# Fitting an antibody Fv to a DUF4326 domain-containing protein

The surface this Fv covered on its target, a DUF4326 domain-containing protein, was mostly loop. Prolines and exposed backbone ran through its middle, with aromatic, charged and helical residues around them.

Target sequence: MCKVLNAGAVGKRTSATQVYIGHPSTWGNPFVIGRDGSRAEVIAKYRAWIVAQPALVKALDELRGRDLVCWCAPLACHGDVLVDLANRR

Starting Fv: VH: QLQLQESGPGLVKPSETLTLTCTVSGGSISSGGNFWVWIRQPPGKGLEWIGHIFHSGSTNYNPSLKSRVTVSVDTSKNQFSLKLNSVAATDTALYYCARDFDNGYWSGIDIWGQGTLVTVSS VL: QSALTQPASVSGSPGQSITISCTGTSSDVVNLASVSWYQQHPGKAPELMIYKARYRPSGVSDRFSGSKSGNTASLTISGLQAEDEADYYCSSITLSSILVFGGGTKLTVL

This is the structural model for those sequences.
């Protein structure tokens, strides 16, 4: 099952099946906790924003079936949105 | 307070390899939210991102330099390094190491070394 | 060629507002929300002025503000002062997760 992994727990291993999704990758959340709302609100804003980005929507196929790596895990984050969107049928 | 200091030779001959090291002090290279970055600036010119490394060893590079660049990390020494192969006069520049940070509350390349000038000359 | 285009120079008089643009191609700057702005005085390392297109780090004057519209991000400096004379760089993250800098803008305070 594809999931969001903590970047500190990934270790020195680079894996072709893992994708880093935080800053400074293209998948980073442009919404800032505090300034743009609570953690839950910035995740909701990310979902609404990313579906309006045609190039990123096309690139979601690259995330299908892969574990996503971020500093946020296990806290809720934009990675939860990406797992959902990339693995839809 | 986190600080970064570049070290390495100031003069390198054409076709040789440039090696620079950045020493991180006042914090751990493995701390969350950090990417470790090399940036250069030819005299009188703009900034050029060379690449970055995550403490796991994962890297990404500027496509124009990718064939000649290796960035590495040594967590036990709290250091990361740049190797640039087959240097030419156009590689003469001020080389910076830097931290690219994001903790969800703020982000950016917020800590820079002082820079070290590298001249490529025969 | 940089994926981000800035004017080579801008100028203004003390007390005025000026704006520096940072324009990308649609394929390379699909999320201009990741734009950062840096100020560099001669002989000094760059300093982060704006992150996520619109926010200031602690300690940066509220005379500096950032915005974006379409494929262009903008840095605005209000109440222009002599010490604002510097080079300014934008940066963004491309679709392939490459960080790019704009070519830089020299701000002259007349």
């Amino acid at each position: 099952m594809c999931k969001v992994l903590n970047a500190g727990a990934v270790g020195k291993r680079t894996s072709a099946t893992q994708v880093y999704i935080g800053h400074p990758s293209t998948w980073g959340n442009p919404f800032v906790i505090g300034r743009d709302g609570s953690r839950a609100e910035v995740i909701a804003k990310y979902r609404a924003w990313i579906v309006a980005q045609p190039a990123l929507v096309k690139a979601l196929d690259e995330l299908r079936g892969r574990d996503l790596v971020c500093w946020c895990a296990p806290l809720a984050c934009h990675g939860d949105v990406l797992v959902d969107l990339a693995n839809r049928r | 307070q986190l600080q970064l200091q570049e070290s390495g030779p100031g003069l390198v001959k054409p076709s040789e390899t440039l090696t620079l090291t950045c020493t991180v002090s006042g914090g751990s290279i493995s701390s969350g939210g950090n990417f470790w970055v090399w940036i250069r600036q030819p005299p009188g010119k703009g900034l050029e991102w060379i690449g970055h490394i995550f403490h796991s060893g994962s890297t990404n590079y500027n496509p124009s330099l990718k064939s000649r660049v290796t960035v590495s990390v040594d967590t036990s020494k709290n250091q990361f390094s740049l190797k640039l192969n087959s240097v030419a006069a156009t590689d003469t520049a001020l080389y910076y190491c830097a931290r690219d940070f994001d903790n969800g509350y703020w982000s950016g390349i917020d800590i820079w070394g002082q820079g070290t000038l590298v001249t490529v000359s025969s | 060629q940089s994926a981000l285009t800035q004017p080579a120079s801008v100028s203004g008089s003390p007390g005025q507002s000026i704006t520096i643009s940072c324009t990308g191609t649609s394929s390379d700057v699909v999320n201009l929300a990741s734009v950062s702005w840096y100020q560099q005085h001669p002989g000094k390392a760059p300093e982060l002025m704006i992150y996520k297109a619109r926010y200031r780090p602690s300690g940066v004057s509220d005379r500096f503000s950032g915005s974006k519209s379409g494929n262009t991000a903008s840095l605005t400096i209000s109440g222009l002062q002599a010490e604002d004379e510097a080079d300014y760089y934008c940066s963004s993250i491309t679709l392939s997760s490459i960080l790019v800098f704009g070519g830089g803008t020299k701000l002259t305070v007349l």

All structures here were computer models, and their effects on binding were predicted, not measured. Numbering is sequential along each chain and follows no antibody scheme. Binder residues are labelled heavy-chain or light-chain, and the parent means the best design so far.

## Step 1: heavy-chain p.Gly108Thr

Heavy-chain Gly108, in CDR-H3, grazed target His23. Carrying threonine there, the modelled complex appeared far less stable than the parent. The Fv could not be placed reliably, perhaps because the loop had no room for a side chain.

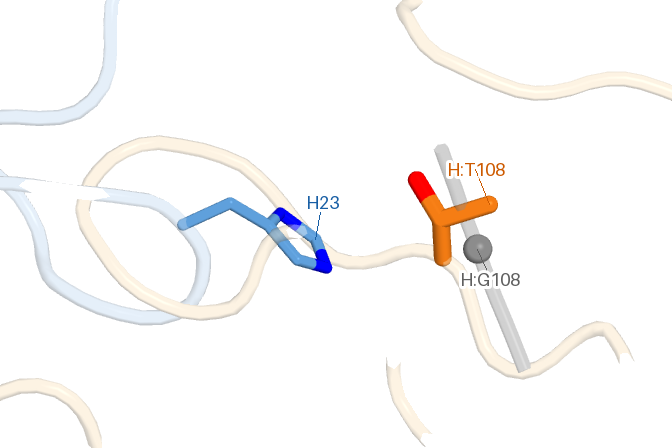
Heavy-chain p.Gly108Thr overlaid on the parent pose near target His23, with the old side chain gray, the new one orange and the target blue. Each close-up shows one of several predicted models, with close polar atoms joined by dashes; the discussion ignores those that don't recur across predictions.

## Step 2: light-chain p.Leu95Thr

Light-chain Leu95, in CDR-L3, rested against Ala55 in a target helix. Predicted binding was greatly diminished by threonine. No dependable pose emerged, and the shorter, more polar residue probably suited this hydrophobic spot poorly.

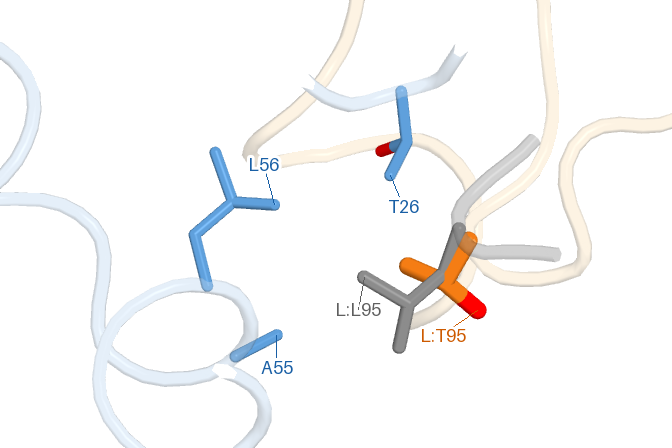
Light-chain p.Leu95Thr overlaid on the parent pose near target Thr26, Ala55 and Leu56.

## Step 3: heavy-chain p.Asn60Tyr, light-chain p.Ser34Leu and p.Ile93Val

Heavy-chain Asn60 (CDR-H2) and light-chain Ser34 (CDR-L1) had no consistent partner, while light-chain Ile93 (CDR-L3) touched target Pro24 and Ser25. The predicted effect on binding was an improvement, and this became the parent.

The tyrosine met target Tyr20, the leucine covered target Thr26, Gly28 and Pro30, and the valine added target Thr26 to the existing contacts. Burying unused surface probably helped, although no change was tested alone.

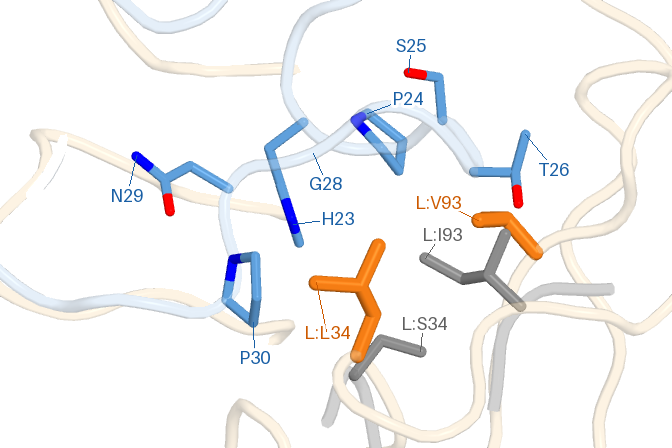
Light-chain p.Ile93Val and p.Ser34Leu beside target Pro24, Ser25, Thr26, Gly28 and Pro30.

## Step 4: heavy-chain p.Tyr105Glu, light-chain p.Asn31Leu

Heavy-chain Tyr105 (CDR-H3) lay against target Ile33. Light-chain Asn31 (CDR-L1) hydrogen-bonded to the target's Thr26 backbone and touched its Trp49 and Leu56. The model indicated severely impaired binding.

The glutamate only brushed target Val32, and the leucine touched target Thr26 and Leu56 without the hydrogen bond. Losing either the aromatic packing or that bond could have been responsible.

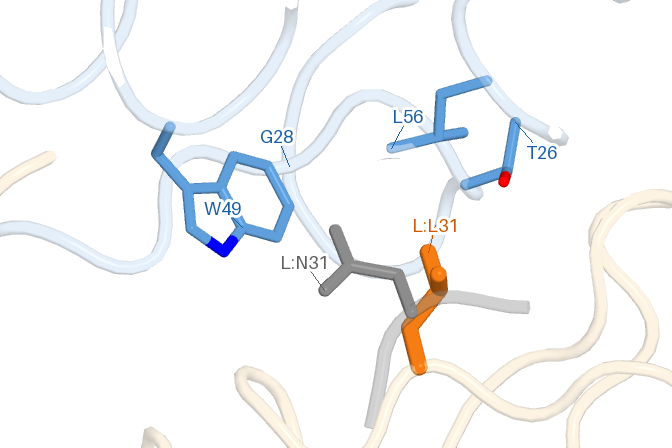
Light-chain p.Asn31Leu beside target Thr26, Trp49 and Leu56.

## Step 5: heavy-chain p.Gly57Asp, light-chain p.Ala33Ile and p.Leu34Gln

Heavy-chain Gly57 (CDR-H2) skimmed target Lys12. Light-chain Ala33 and Leu34 shared target Pro30, the leucine also covering target Thr26 and Gly28. With these changes, the modelled complex appeared less stable than the parent.

The aspartate bonded to the target's Arg13 backbone, the isoleucine shifted to its Trp49, and the glutamine bonded to its His23 and its Ser25 backbone. Both light-chain residues had left the proline, a loss the new hydrogen bonds may not have repaid.

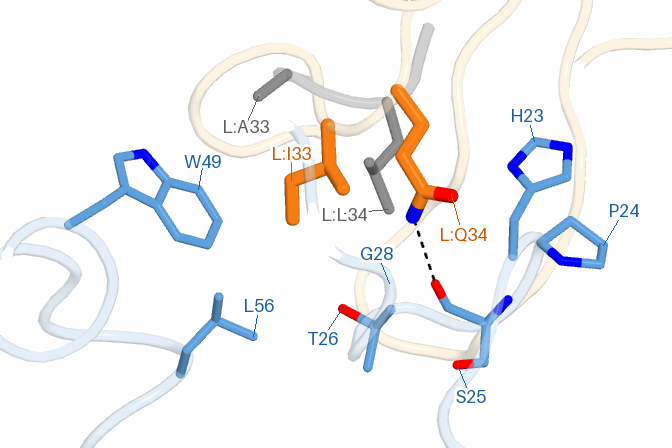
Light-chain p.Leu34Gln and p.Ala33Ile beside target His23, Ser25, Gly28 and Trp49.

## Step 6: heavy-chain p.Phe101Tyr, light-chain p.Asn31Leu

Heavy-chain Phe101 (CDR-H3) scarcely reached target His23, and light-chain Asn31 held the target's Thr26 backbone. Computed binding was diminished by the pair. The tyrosine stayed peripheral and the leucine found no lasting contact, making loss of the asparagine the likelier cause.

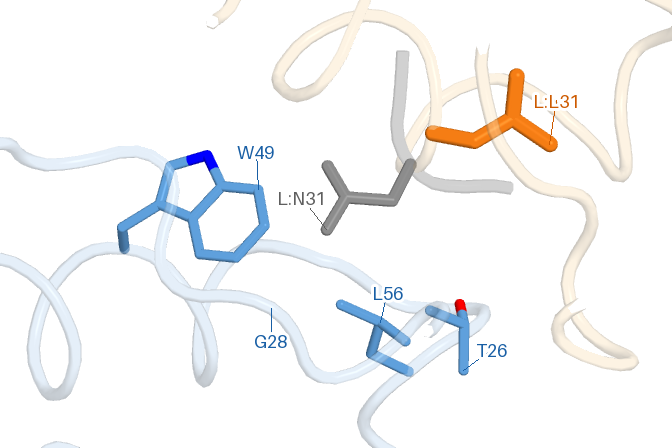
Light-chain p.Asn31Leu with target Thr26, Gly28, Trp49 and Leu56.

## Step 7: heavy-chain p.Ser107Arg, light-chain p.Asn31Asp

Heavy-chain Ser107 (CDR-H3) grazed target His23, while light-chain Asn31 sat among target Thr26, Trp49 and Leu56. Judged against the parent, the predicted effect was a large reduction in binding.

There was no trustworthy pose to inspect. Arginine may have been too bulky, and aspartate, unlike asparagine, cannot donate a side-chain hydrogen bond.

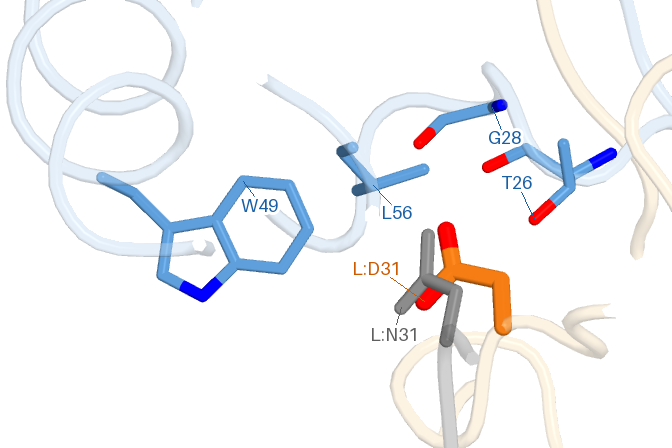
Light-chain p.Asn31Asp overlaid on the parent pose near target Thr26, Trp49 and Leu56.

## Step 8: light-chain p.Lys52Asn and p.Tyr55Asn

In CDR-L2, light-chain Lys52 bonded to the target's Asn29 backbone and touched its Pro30. Light-chain Tyr55 lay on target Val32 and Arg35 and bonded to target Asp36. The model showed essentially unaltered binding, and the parent was kept.

Light-chain Asn52 bonded to the target's Pro30 backbone and light-chain Asn55 to its Arg35, apparently a fair exchange of polar contacts.

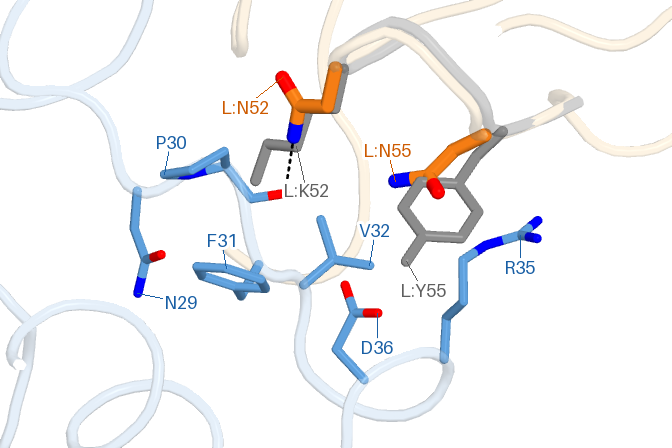
Light-chain p.Tyr55Asn and p.Lys52Asn beside target Asn29, Pro30, Arg35 and Asp36.

## Step 9: heavy-chain p.Gly104Glu, light-chain p.Asn31Pro and p.Leu34Ser

Heavy-chain Gly104 (CDR-H3) paired backbone to backbone with target Ile33. Light-chain Asn31 bonded to target Thr26, and light-chain Leu34 covered target Thr26, Gly28 and Pro30. Carrying all three changes, the computed complex appeared far less stable than the parent. Its pose was uncertain, so contacts could not apportion blame.

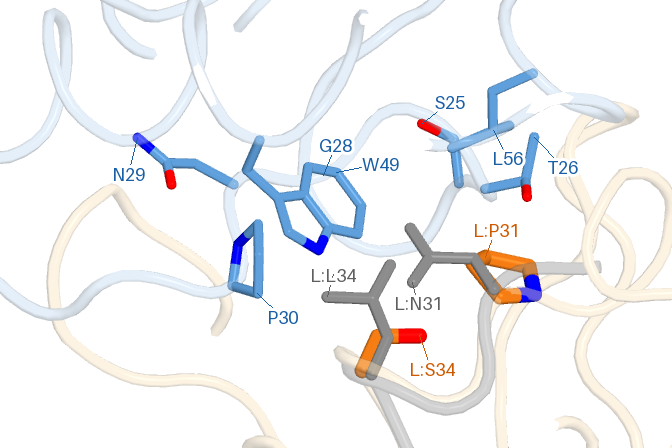
Light-chain p.Leu34Ser and p.Asn31Pro overlaid on the parent pose near target Thr26, Pro30 and Trp49.

## Step 10: heavy-chain p.Tyr105Arg, light-chain p.Asn31Pro and p.Val93Ile

Heavy-chain Tyr105 touched target Ile33, light-chain Asn31 bonded to target Thr26, and light-chain Val93 spanned target Pro24 to Thr26. Predicted binding was diminished by this set.

The arginine and isoleucine kept their predecessors' partners, but the proline only grazed target Thr26. Losing the asparagine was again a plausible cause.

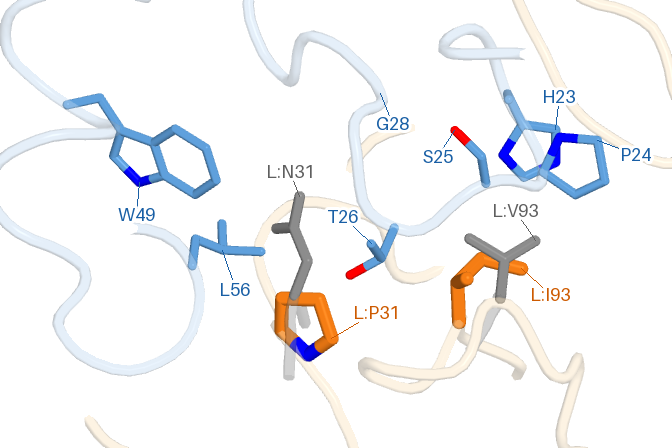
Light-chain p.Val93Ile and p.Asn31Pro beside target Pro24, Ser25, Thr26 and Trp49.

## Step 11: heavy-chain p.Gly57Arg and p.Asp102Arg, light-chain p.Asn31Gly

Heavy-chain Gly57 skimmed target Lys12, heavy-chain Asp102 (CDR-H3) met target His23 and Trp71, and light-chain Asn31 held target Thr26. The computed effect on binding was a steep reduction.

No reliable pose resulted. An arginine near target Lys12 and Arg13 might have been repelled, but either other change could also have hurt.

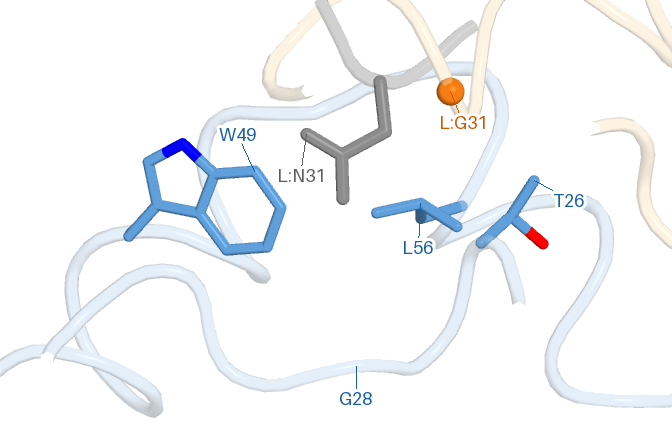
Light-chain p.Asn31Gly with target Thr26, Trp49 and Leu56.

## Step 12: heavy-chain p.Gly104Glu

Heavy-chain Gly104 offered only its backbone hydrogen bond to target Ile33. The model indicated improved binding with glutamate, and this became the parent.

The bond survived, while the side chain lay along target Ile33 and formed a salt bridge with target Arg39, the likely source of the gain. In hindsight, the loss in step 9 probably came from its light-chain changes.

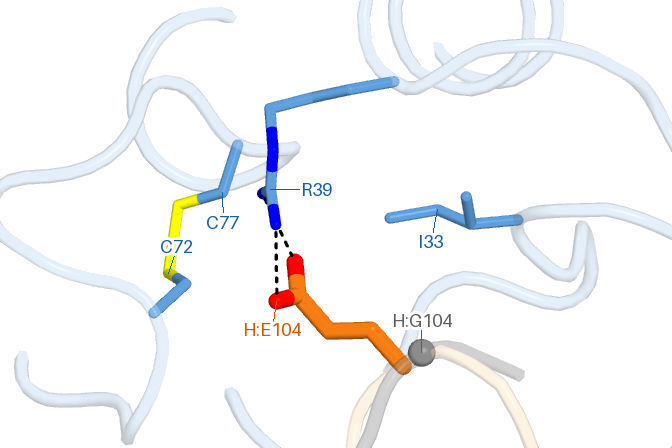
Heavy-chain p.Gly104Glu beside target Ile33, Arg39, Cys72 and Cys77.

## Step 13: heavy-chain p.Gly108Tyr

Heavy-chain Gly108 still sat at the edge of target His23. Carrying tyrosine, the modelled complex appeared far less stable than the parent. As with threonine, placement was unreliable, suggesting a need for glycine's small size or backbone freedom.

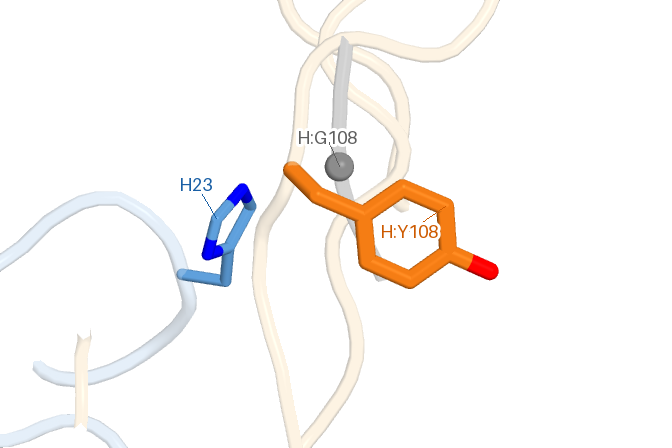
Heavy-chain p.Gly108Tyr overlaid on the parent pose near target His23.

## Step 14: heavy-chain p.Gly57Asp and p.Tyr60Arg

Heavy-chain Gly57 now shared a backbone hydrogen bond with target Lys12, and heavy-chain Tyr60 brushed target Thr14 and Tyr20. Predicted binding was about unchanged by the pair, so the parent stayed.

The aspartate touched the target's Lys12 and bonded to its Arg13 backbone, while the arginine found no stable partner. Either this edge was tolerant or the effects cancelled.

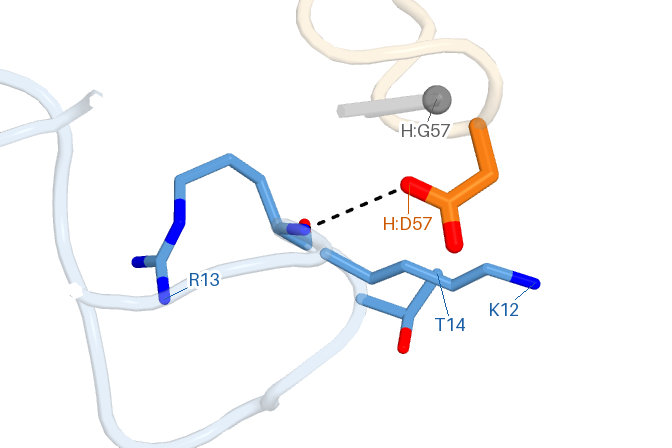
Heavy-chain p.Gly57Asp beside target Lys12, Arg13 and Thr14.

## Step 15: heavy-chain p.Phe35Ile, light-chain p.Val29Gly

Heavy-chain Phe35 (CDR-H1) pressed against target Tyr20 and Pro24, while light-chain Val29 (CDR-L1) just reached target Ala55. The predicted effect on binding was an improvement, and both changes were carried forward.

The new residues' own contacts did not explain it, since the isoleucine touched only lightly and the glycine had no regular partner. However, heavy-chain Phe54 gained target Ala7 and Tyr20, and heavy-chain Asp102 bonded to that tyrosine. Removing bulk may have let these residues settle closer.

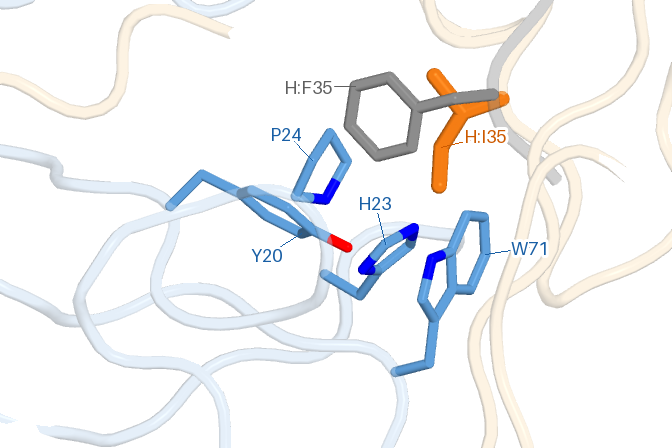
Heavy-chain p.Phe35Ile beside target Tyr20, His23, Pro24 and Trp71.

## Step 16: heavy-chain p.Ile35Phe and p.Tyr60Asn, light-chain p.Leu34Ser

Heavy-chain Ile35 skimmed target Tyr20, His23, Pro24 and Trp71, heavy-chain Tyr60 now bonded to target Arg13, and light-chain Leu34 covered target Thr26, Gly28 and Pro30. The model showed greatly impaired binding after these reversions.

The phenylalanine regained its old contacts, but heavy-chain Phe54 and Asp102 lost target Tyr20, consistent with crowding. The asparagine and serine engaged nothing consistently, which probably added to the loss.

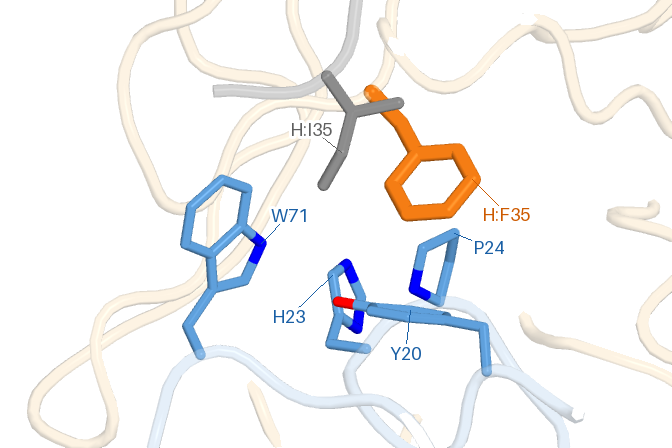
Heavy-chain p.Ile35Phe beside target Tyr20, His23, Pro24 and Trp71.

## Step 17: light-chain p.Leu34Thr and p.Tyr55Gln

Light-chain Leu34 lay over target Thr26, Gly28 and Pro30, and light-chain Tyr55 engaged target Val32, Arg35 and Asp36. With both replaced, the computed complex appeared far less stable than the parent.

The pose was uncertain. Because the tyrosine had been replaceable in step 8, losing the leucine seemed the likelier cause.

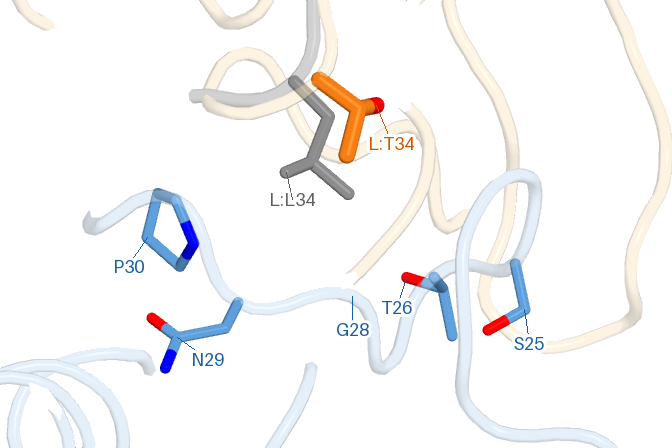
Light-chain p.Leu34Thr overlaid on the parent pose near target Thr26, Gly28 and Pro30.

## The resulting Fv and the target's preferences

The best design came from step 15, with a confidently modelled interface and far better predicted binding than the start. It carried heavy-chain p.Phe35Ile, p.Asn60Tyr and p.Gly104Glu, with light-chain p.Val29Gly, p.Ser34Leu and p.Ile93Val.

Final Fv: VH: QLQLQESGPGLVKPSETLTLTCTVSGGSISSGGNIWVWIRQPPGKGLEWIGHIFHSGSTYYNPSLKSRVTVSVDTSKNQFSLKLNSVAATDTALYYCARDFDNEYWSGIDIWGQGTLVTVSS VL: QSALTQPASVSGSPGQSITISCTGTSSDGVNLALVSWYQQHPGKAPELMIYKARYRPSGVSDRFSGSKSGNTASLTISGLQAEDEADYYCSSVTLSSILVFGGGTKLTVL

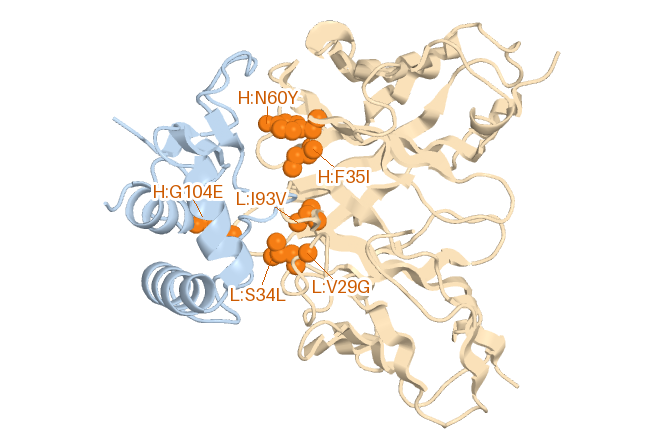
The whole final complex, with the target pale blue, the binder pale orange and side chains that differ from the start as orange spheres.

The predictions favored aliphatic cover for the target's Pro24 to Pro30 loop, supplied by light-chain Leu34 and Val93, with light-chain Leu95 against target Ala55 and Leu56. They also favored well-placed polar groups: heavy-chain Glu104 facing target Arg39, the only gain isolated to a single change, and light-chain Asn31 at the target's Thr26 backbone. The best model held target Tyr20, His23 and Trp71 with aromatic heavy-chain Phe54 and acidic heavy-chain Asp100 and Asp102. The smaller heavy-chain Ile35 and aromatic heavy-chain Tyr60 were favored within combinations, while light-chain positions 52 and 55 tolerated a pair of asparagines.

The models argued against enlarging heavy-chain Gly108 or putting threonine at light-chain 95. They also disfavored every variant that replaced light-chain Asn31 or made light-chain Leu34 polar, although those changes always came with others.